Lecture notes: redesigning an antibody Fv against butyrate kinase

The target is butyrate kinase from Dyella psychrodurans, possibly one domain of it, and the binder is an antibody Fv with a heavy and a light chain.

Target sequence: MISIVLLINPGSSKIEKLEEAPELLERDGIVFSLRGGPRTPQPTGDRVWDPVAVYAPDELTEEEFQQLFEASRGRVQELNLKY

Starting design: VH: QVQLPESGPRLVKPSETLSLTCSVSGESISSSAKLSTWIRQHPGKGLEWIGNIYHRVPTTYSPSLKTRLTISIDTSKNQFYLRLNSATAADTAVYYCARDGTFFTPSVGPYTTIGVWGQGTTVTVSS VL: DIVMTQSPLSLPVTPGEPASISCRSSQSLLISDGNSDLDWYLQKPGQSPQLLIYLASNRASGVPDRFSGSGSGTYFTLKISRVEAEDVGVYYCMQRLGPPITFGQGTKVEIK

The two are predicted to dock like this:
């Protein structure tokens, strides 16, 4: 299973579990493109993590994605893990 | 320094479309990771979130209004818009536009939440 | 939807006395590093809402020291150590951890 992190906007994200991380996903009328991973984070204490893949709306430029990623780190712990 | 005047018709007839414009000054809508938000307040009642928009990404709407609601953006005019179809008397309210501010904390990095509100505009839906 | 419940809904106060408002969420508002995604707004009479407290306990710029926020998870408190006449208005807690964004019902603070 892979943790699919969908970054929608600065105030909205969701996590799904999928067997694979496709290049494109569609959810609720938004096309998401794979922007990072899948990669398995290092354990944190006793916790072992599934591989993480980060998605954002395909319409976003790389600069807009980087801004969204940074704005989302405070709410989405998967964005702060080491790999 | 950021200002968000709302504009549009103050009186709307039942079954017609309620249309509002938020004009953003003091910052660019297109150059930041900040939500643009519509909120309303019925007479004598509390605040109700309507929806928000972020760049060209399809909008997030209040579930109760979703079927009648369109929020859109024009980056060249630095404006965002509210359209609420099939208006009824229950849509009578003060309508606010709002935008995120960025607030800094050492523990979680940048935090964004609603930081700037327009002055509000009263819309009455009446025959 | 995350339901936000404030208490009391009406709070008559005497100037110079403390005031306390509570806010309870139907789901945990905890985010990374133990912070809670809970903001407080004040709407003074005839004005737009303004941000008072963010992340449960942080005062926004220009907010007097007499305002303090506390709480974590599902239960939060806003305190005014000594109420002043300019503090009258309606106080709202807000969460935006889950869509939709939701507000408490509001607490009307007024001078008695």
């Amino acid at each position: 299973m892979i943790s699919i992190v969908l970054l929608i906007n600065p105030g909205s994200s969701k996590i799904e579990k999928l067997e694979e991380a496709p290049e494109l996903l569609e959810r609720d009328g938004i096309v998401f493109s794979l922007r990072g991973g899948p990669r398995t984070p290092q354990p944190t204490g006793d916790r072992v993590w599934d591989p993480v893949a980060v998605y954002a709306p395909d319409e976003l430029t790389e600069e807009e994605f980087q801004q969204l990623f940074e704005a989302s780190r405070g709410r989405v712990q998967e964005l702060n893990l080491k790999y | 320094q950021v200002q968000l005047p709302e504009s549009g018709p103050r009186l709307v007839k039942p079954s017609e479309t309620l249309s509002l414009t938020c004009s953003v000054s003091g910052e660019s809508i297109s150059s930041s990771a900040k939500l643009s938000t519509w909120i309303r307040q019925h007479p004598g009642k509390g605040l109700e979130w309507i929806g928000n928009i972020y760049h060209r990404v399809p909008t997030t709407y209040s579930p109760s209004l979703k079927t009648r609601l369109t929020i859109s953006i024009d980056t060249s005019k630095n404006q965002f818009y509210l359209r609420l179809n099939s208006a009824t008397a229950a849509d009578t309210a003060v309508y606010y536009c709002a935008r995120d501010g960025t607030f800094f904390t050492p523990s979680v990095g940048p935090y964004t939440t609603i930081g700037v509100w327009g002055q509000g505009t009263t819309v009455t839906v009446s025959s | 939807d995350i339901v936000m419940t404030q208490s009391p809904l009406s709070l008559p106060v005497t100037p110079g006395e403390p005031a306390s408002i509570s806010c309870r969420s139907s789901q945990s508002l905890l985010i990374s590093d133990g912070n809670s995604d809970l903001d407080w707004y004040l709407q003074k009479p005839g004005q737009s809402p303004q941000l008072l407290i963010y992340l449960a306990s942080n005062r926004a710029s220009g907010v007097p020291d007499r305002f303090s926020g506390s709480g974590s998870g599902t239960y939060f408190t806003l305190k005014i150590s000594r109420v002043e006449a300019e503090d009258v208005g309606v106080y709202y807690c807000m969460q935006r951890l889950g869509p939709p964004i939701t507000f408490g019902q509001g607490t009307k603070v007024e001078i008695k």

Residues are numbered sequentially along each chain shown. Everything said here about structure and binding comes from computational prediction, and none of it has been measured.

Trial 1 makes two swaps in the starting design, heavy V57L in CDR-H2 and light D37Q in CDR-L1. The pair is inferior by the score, so the starting design remains the best design so far. Heavy V57 lies against the target's P57 and L60; L57 keeps L60 but trades P57 for N9. Light D37 forms a salt bridge with the target's R75, while Q37 instead hydrogen-bonds through its side chain to the backbone of G74. Losing a negative charge beside an arginine probably costs something, but the whole pose also shifts, and the two swaps cannot be judged separately.

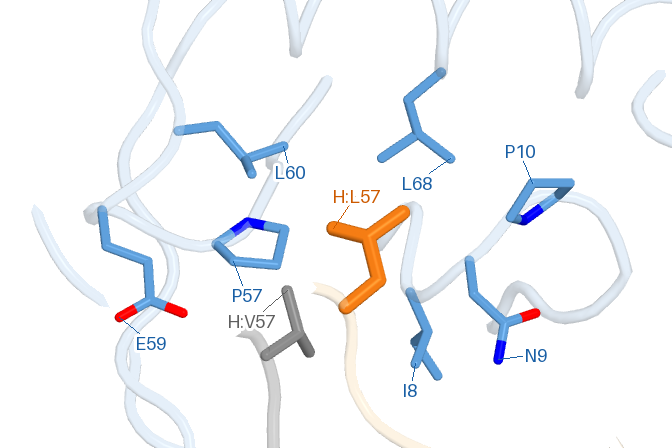
Close-up of heavy V57L, with the old side chain in gray, the new one in orange and target residues I8, N9, P10, P57, E59, L60 and L68 in blue. These views use one predicted model apiece and draw its polar contacts as dashes; the text counts only contacts that most of the models share.

Trial 2 makes one swap, heavy S32G in CDR-H1. It is superior by the score and becomes the best design so far. Neither side chain does much here: S32 only grazes the target's Q67, and so does G32. The visible changes are elsewhere, with heavy R56 now also resting against the target's E59 and heavy V108 against R73. Glycine is the smallest residue and may let the loop settle more easily, but the contacts do not prove it.

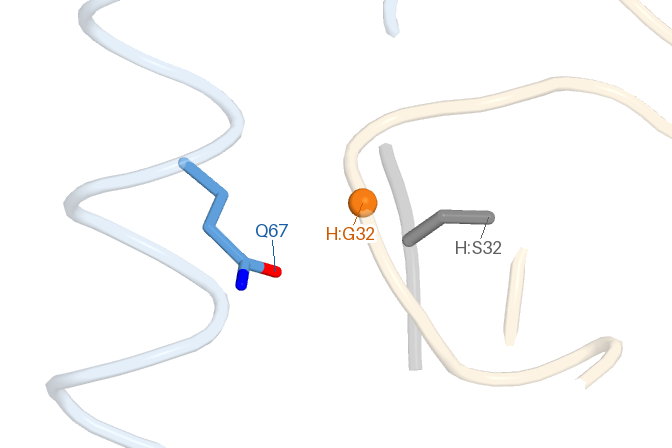
Close-up of heavy S32G, shown with target residue Q67.

Trial 3 tests light D33Y in CDR-L1. The result is level by the score, and D33 stays. The aspartate has only a marginal contact with the target's G74, whereas the larger Y33 reaches N80 and lies against it. Meanwhile heavy V108 exchanges R73 and N80 for G74. The new aromatic contact brings no predicted gain, perhaps because other contacts are given up as it forms.

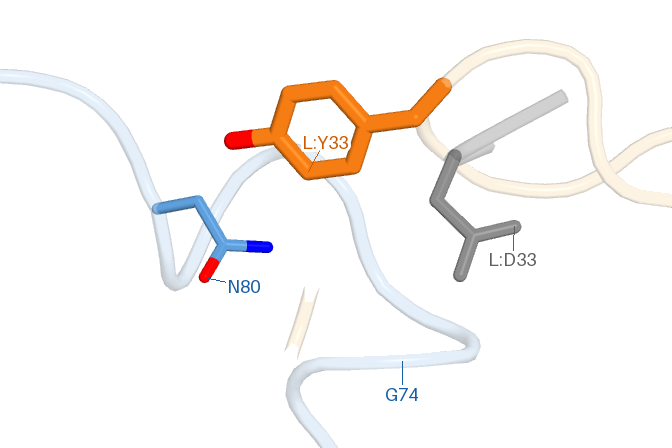
Close-up of light D33Y, shown with target residues G74 and N80.

Trial 4 turns to CDR-H1 with heavy A33Q. The variant is far inferior by the score and is set aside. A33 sits against the target's Q67. Q33 keeps that contact and adds A71, yet heavy Y54 and H55 both lose their hold on L60, and heavy R56 leaves the surface of E59. A likely reading is that a long polar side chain does not suit this spot and disturbs its neighbors.

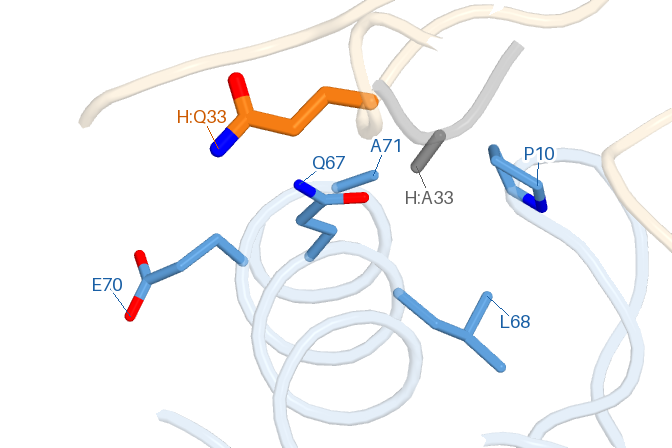
Close-up of heavy A33Q, shown with target residues P10, Q67, L68, E70 and A71.

Trial 5 stays at that position with a smaller polar residue, heavy A33S. It too is far inferior by the score, so A33 remains. S33 gains a side-chain hydrogen bond to the backbone of the target's Q67 and touches A71. Against that, heavy Y54 loses L60, R56 loses its packing on E59, and V108 loses R73. Serine is close to alanine in size, so bulk alone is a poor explanation; the added polarity is the more likely problem.

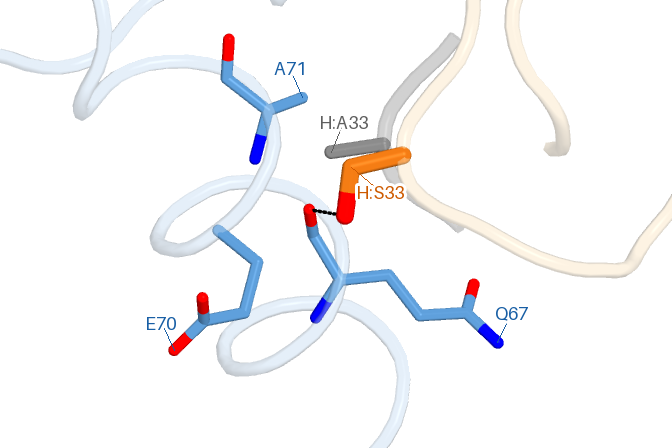
Close-up of heavy A33S, with the old binder laid onto the new pose and target residues Q67, E70 and A71 shown.

Trial 6 makes the swap light P99V in CDR-L3. It comes out level by the score, and P99 is retained. The proline makes only slight contact with the target's S12, and V99 makes no lasting contact at all. Heavy V108 also loses R73 and N80. With so little at stake at position 99 itself, a flat result is unsurprising.

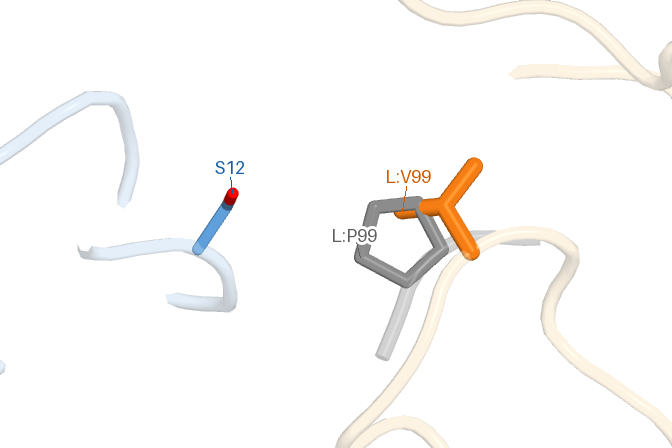
Close-up of light P99V, shown with target residue S12.

Trial 7 combines heavy Y54H in CDR-H2 with light R96M in CDR-L3. Together they are far inferior by the score, and neither is carried forward. Heavy Y54 is a broad aromatic contact, touching the target's N9, P10, L60 and L68. Light R96 holds a positive charge near R75, which is also positive. The prediction for the variant does not settle on a dependable placement, so its new contacts cannot be read. Histidine is smaller and more polar than tyrosine, which may matter at such a greasy patch, but the pair leaves the blame undivided.

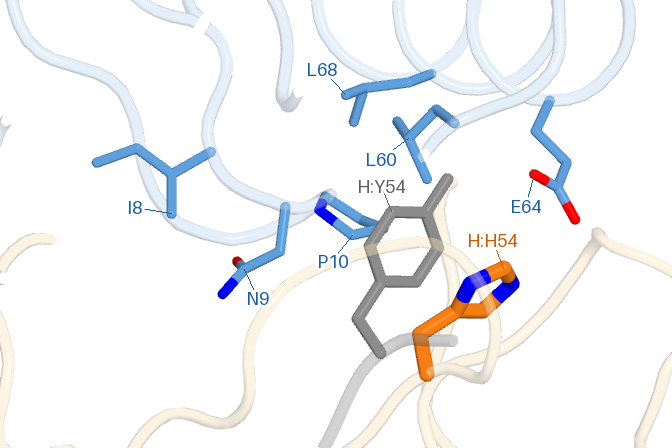
Close-up of heavy Y54H, with the variant laid onto the earlier design's pose and target residues I8, N9, P10, L60, E64 and L68 shown.

Trial 8 swaps heavy T112S in CDR-H3. By the score it is level with the best design so far, which keeps T112. The contact here is a hydrogen bond from the residue's own backbone to the target's R75, and S112 makes it just as T112 does. Because the backbone does the work, a modest change of side chain would be expected to matter little.

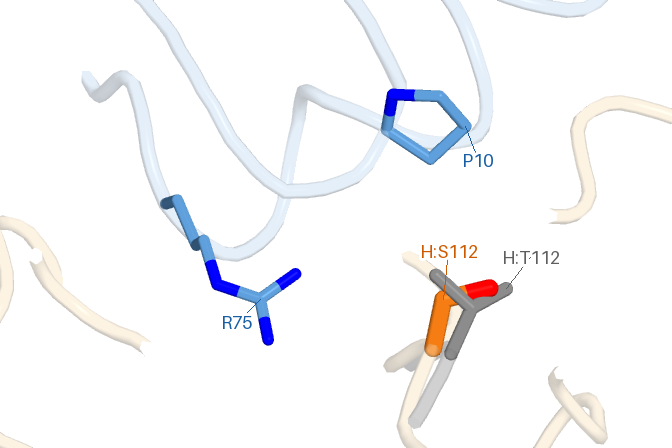
Close-up of heavy T112S, shown with target residues P10 and R75.

Trial 9 repeats T112S and adds a CDR-H2 swap, giving heavy H55S/T112S. This pair is far inferior by the score and is dropped. H55 lies against the target's L60 and E64; S55 keeps only a hydrogen bond to E64. S112 again holds its backbone bond to R75. Since T112S alone is level, the drop points to H55S, probably because serine is too small to replace the ring's contact with L60.

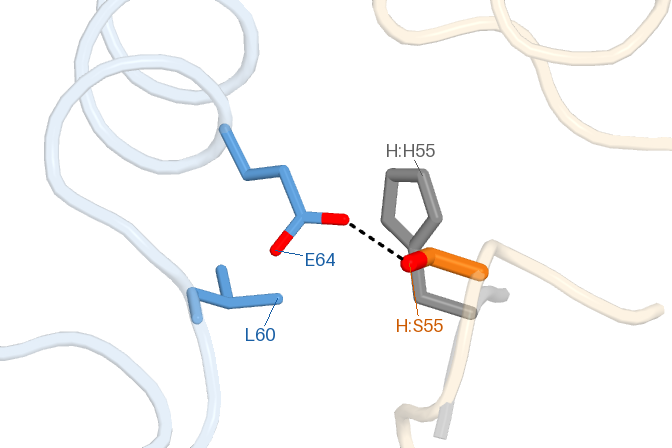
Close-up of heavy H55S, shown with target residues L60 and E64.

Trial 10 places a positive charge in CDR-H3 with heavy Y111R. The outcome is level by the score, and Y111 stays. Y111 rests on the target's R75, while R111 merely brushes G74. The backbone bond from heavy T112 to R75 disappears too, but light S32 gains a side-chain hydrogen bond to the backbone of V76 and light D33 touches G74. These gains may offset the losses.

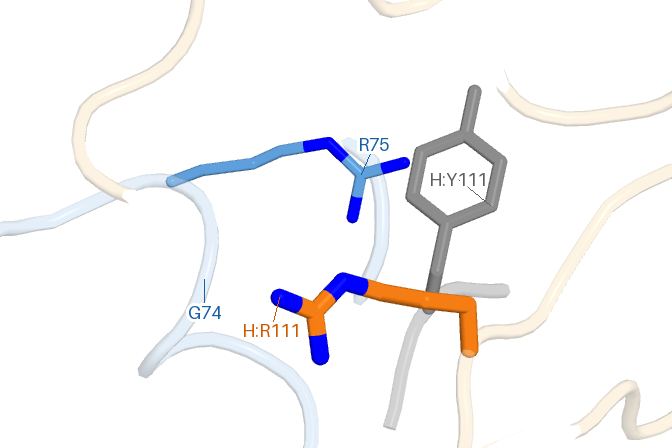
Close-up of heavy Y111R, shown with target residues G74 and R75.

Trial 11 returns to CDR-H1 with heavy A33T. It is far inferior by the score, and alanine holds its place. T33 touches both Q67 and A71 of the target, as Q33 did. Heavy Y54 loses L60, and H55 loses L60 and E64, while heavy T60 gains a hydrogen bond to N9. Glutamine, serine and threonine differ in size but all bring polarity, which fits the idea that this position prefers a nonpolar side chain.

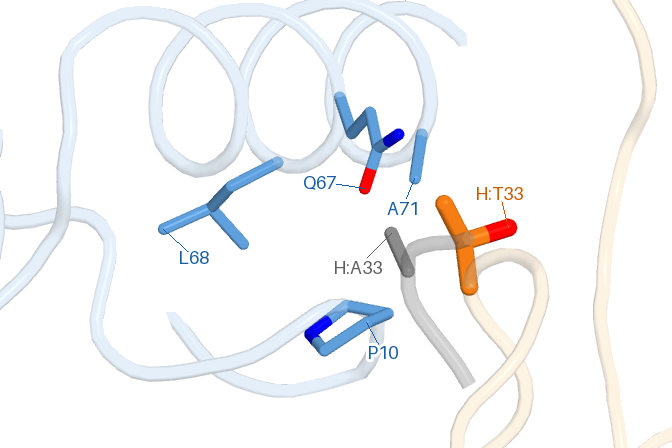
Close-up of heavy A33T, shown with target residues P10, Q67, L68 and A71.

Trial 12 tries light D33S in CDR-L1. It is level by the score, so D33 is kept. Both residues have only a faint contact with the target's G74. Heavy V108 again moves from R73 and N80 to G74. Serine removes the negative charge without a predicted penalty, so that charge seems to contribute little here.

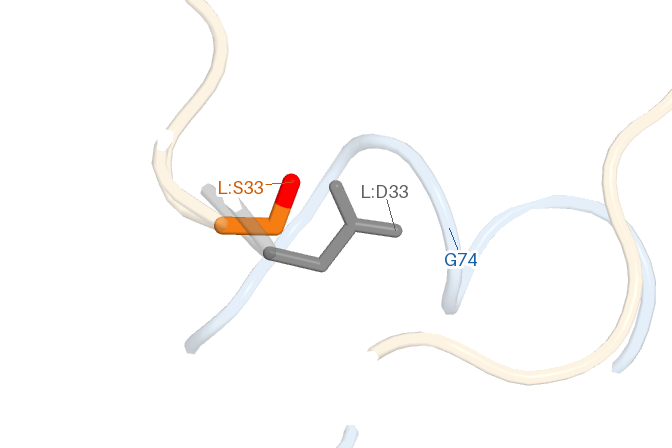
Close-up of light D33S, shown with target residue G74.

Trial 13 pairs heavy K34F in CDR-H1 with heavy R56K in CDR-H2. The pair is level by the score and is not adopted. Residue 34 just grazes the target's P10 either way. K56 does what R56 does: a side-chain hydrogen bond to the backbone of E59 and a salt bridge with E64. Keeping the positive charge probably explains why R56K is tolerated. Elsewhere, A33 loses Q67 and H55 loses L60 and E64, while T112 gains P10 and a side-chain hydrogen bond to the backbone of A71.

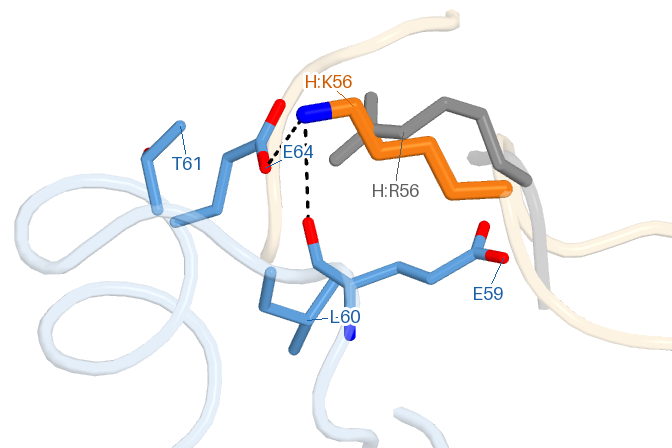
Close-up of heavy R56K, shown with target residues E59, L60, T61 and E64.

Trial 14 swaps heavy N52R in CDR-H2. It finishes level by the score, and N52 remains. The asparagine is at the fringe of the target's N9; the longer arginine reaches the fringes of N9, G11 and S12. None of these carries an opposite charge, so the new positive charge likely has little to pair with.

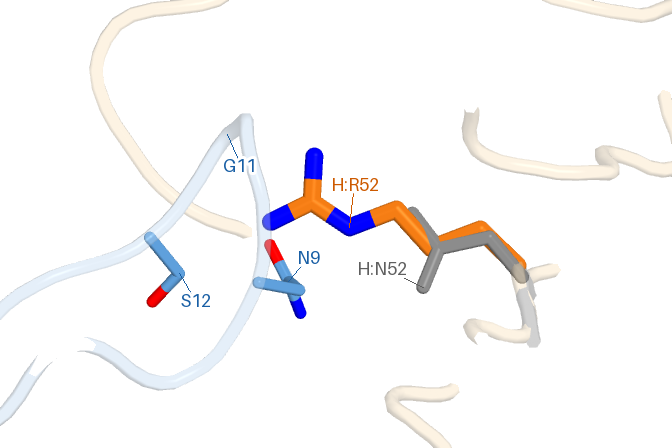
Close-up of heavy N52R, shown with target residues N9, G11 and S12.

Trial 15 tests the other long, positive residue in CDR-H3, heavy Y111K. Again the result is level by the score, and Y111 stays. K111 has no lasting contact with the target, and heavy T112 loses its backbone bond to R75. In exchange, light S32 and D33 form backbone-to-backbone hydrogen bonds with G74. As with arginine, light-chain gains may compensate for what the tyrosine gave.

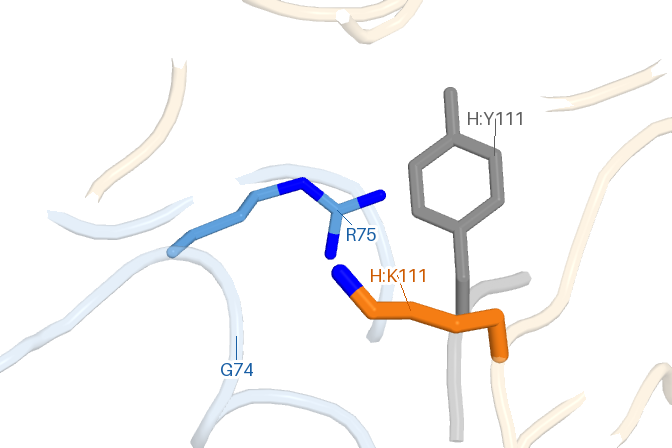
Close-up of heavy Y111K, shown with target residues G74 and R75.

Trial 16 joins heavy V57H in CDR-H2 and light I31H in CDR-L1. The pair is far inferior by the score and goes no further. V57 lies among the target's I30, P57 and L60; H57 loses I30 and takes up E59. H31 still rests on R75, as I31 does. Heavy R56 and P58 also lose contacts. A more polar ring is probably a weaker match for I30, though the two swaps were not tested apart.

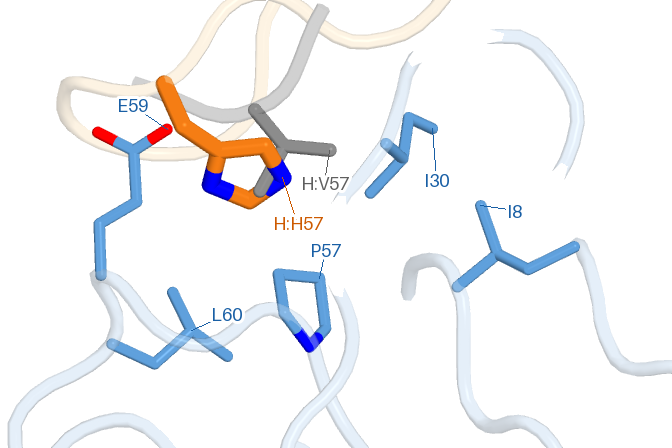
Close-up of heavy V57H, shown with target residues I8, I30, P57, E59 and L60.

Trial 17 makes two light-chain swaps, S32W in CDR-L1 and R96N in CDR-L3. Together they are superior by the score and become the best design so far. S32 touches only the target's Q77, with a side-chain hydrogen bond to its backbone. W32 spreads over R75, V76, Q77 and N80 and hydrogen-bonds to the backbone of R73 and G74. R96 crowds one positive charge against another at R75; N96 removes that clash and forms a backbone hydrogen bond to R75. Both changes look favorable, but the gain belongs to the pair.

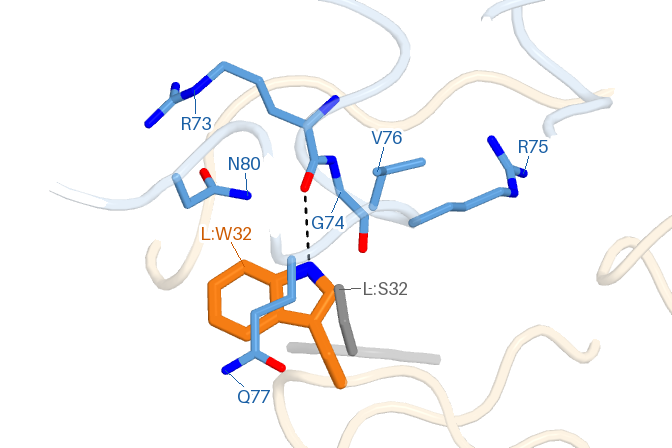
Close-up of light S32W, shown with target residues R73, G74, R75, V76, Q77 and N80.

Trial 18 swaps heavy T102L in CDR-H3. It is level by the score, and T102 is kept. Neither the threonine nor the leucine has any lasting contact with the target, so a flat outcome is what one would expect.

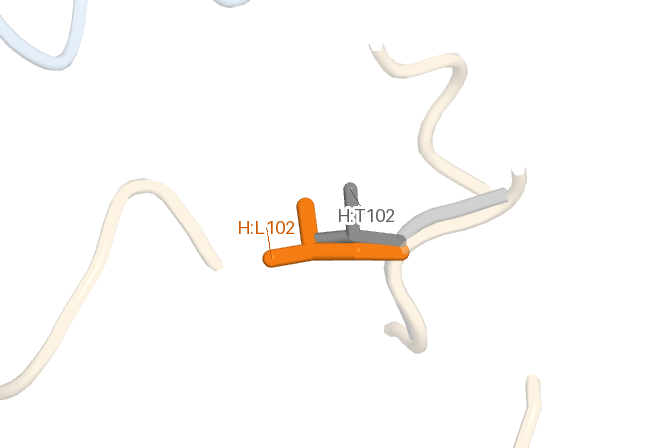
Close-up of heavy T102L, with no target residue close enough to be drawn.

The overall best is therefore the design from trial 17, which carries heavy S32G and light S32W/R96N. It is far superior to the starting design by the score, though its predicted interface is held with only moderate confidence.

Final design: VH: QVQLPESGPRLVKPSETLSLTCSVSGESISSGAKLSTWIRQHPGKGLEWIGNIYHRVPTTYSPSLKTRLTISIDTSKNQFYLRLNSATAADTAVYYCARDGTFFTPSVGPYTTIGVWGQGTTVTVSS VL: DIVMTQSPLSLPVTPGEPASISCRSSQSLLIWDGNSDLDWYLQKPGQSPQLLIYLASNRASGVPDRFSGSGSGTYFTLKISRVEAEDVGVYYCMQNLGPPITFGQGTKVEIK

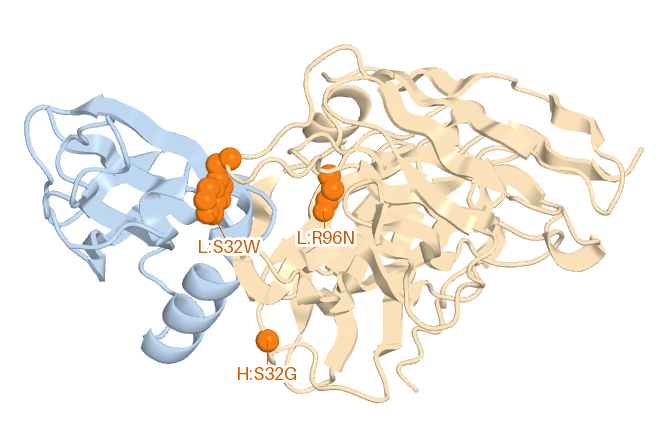
The whole final complex, with the target in pale blue, the binder in pale orange and the side chains that differ from the start as orange spheres.

What does this target want from a binder? On the heavy chain, the predictions favor a nonpolar contact surface with one well-placed positive charge. Position 33 should stay alanine, since all three polar replacements fare far worse, even when they add contacts. Position 55 favors histidine over serine, next to the target's L60 and E64. Position 56 wants a positive charge facing E64, and lysine appears to serve as well as arginine. Tyrosine at 54 and valine at 57 look worth keeping, against N9, P10 and L68 and against I30 and P57, but their replacements were tried only alongside other swaps.

On the light chain, the predictions favor a large aromatic residue at 32, lying across R75 to N80, and an uncharged asparagine at 96 rather than a positive charge facing R75. That advice rests on a single paired trial, and methionine at 96 did badly in another pair. Aspartate at 37 is a sensible match for R75, with the same caution about paired swaps.

Other positions are forgiving. Heavy 52, 102, 111 and 112 and light 33 and 99 accept the swaps tried with no predicted change. The things to avoid are polar side chains at heavy 33, the loss of the ring at heavy 55, and the habit of counting a new contact as a gain before checking what its neighbors lose.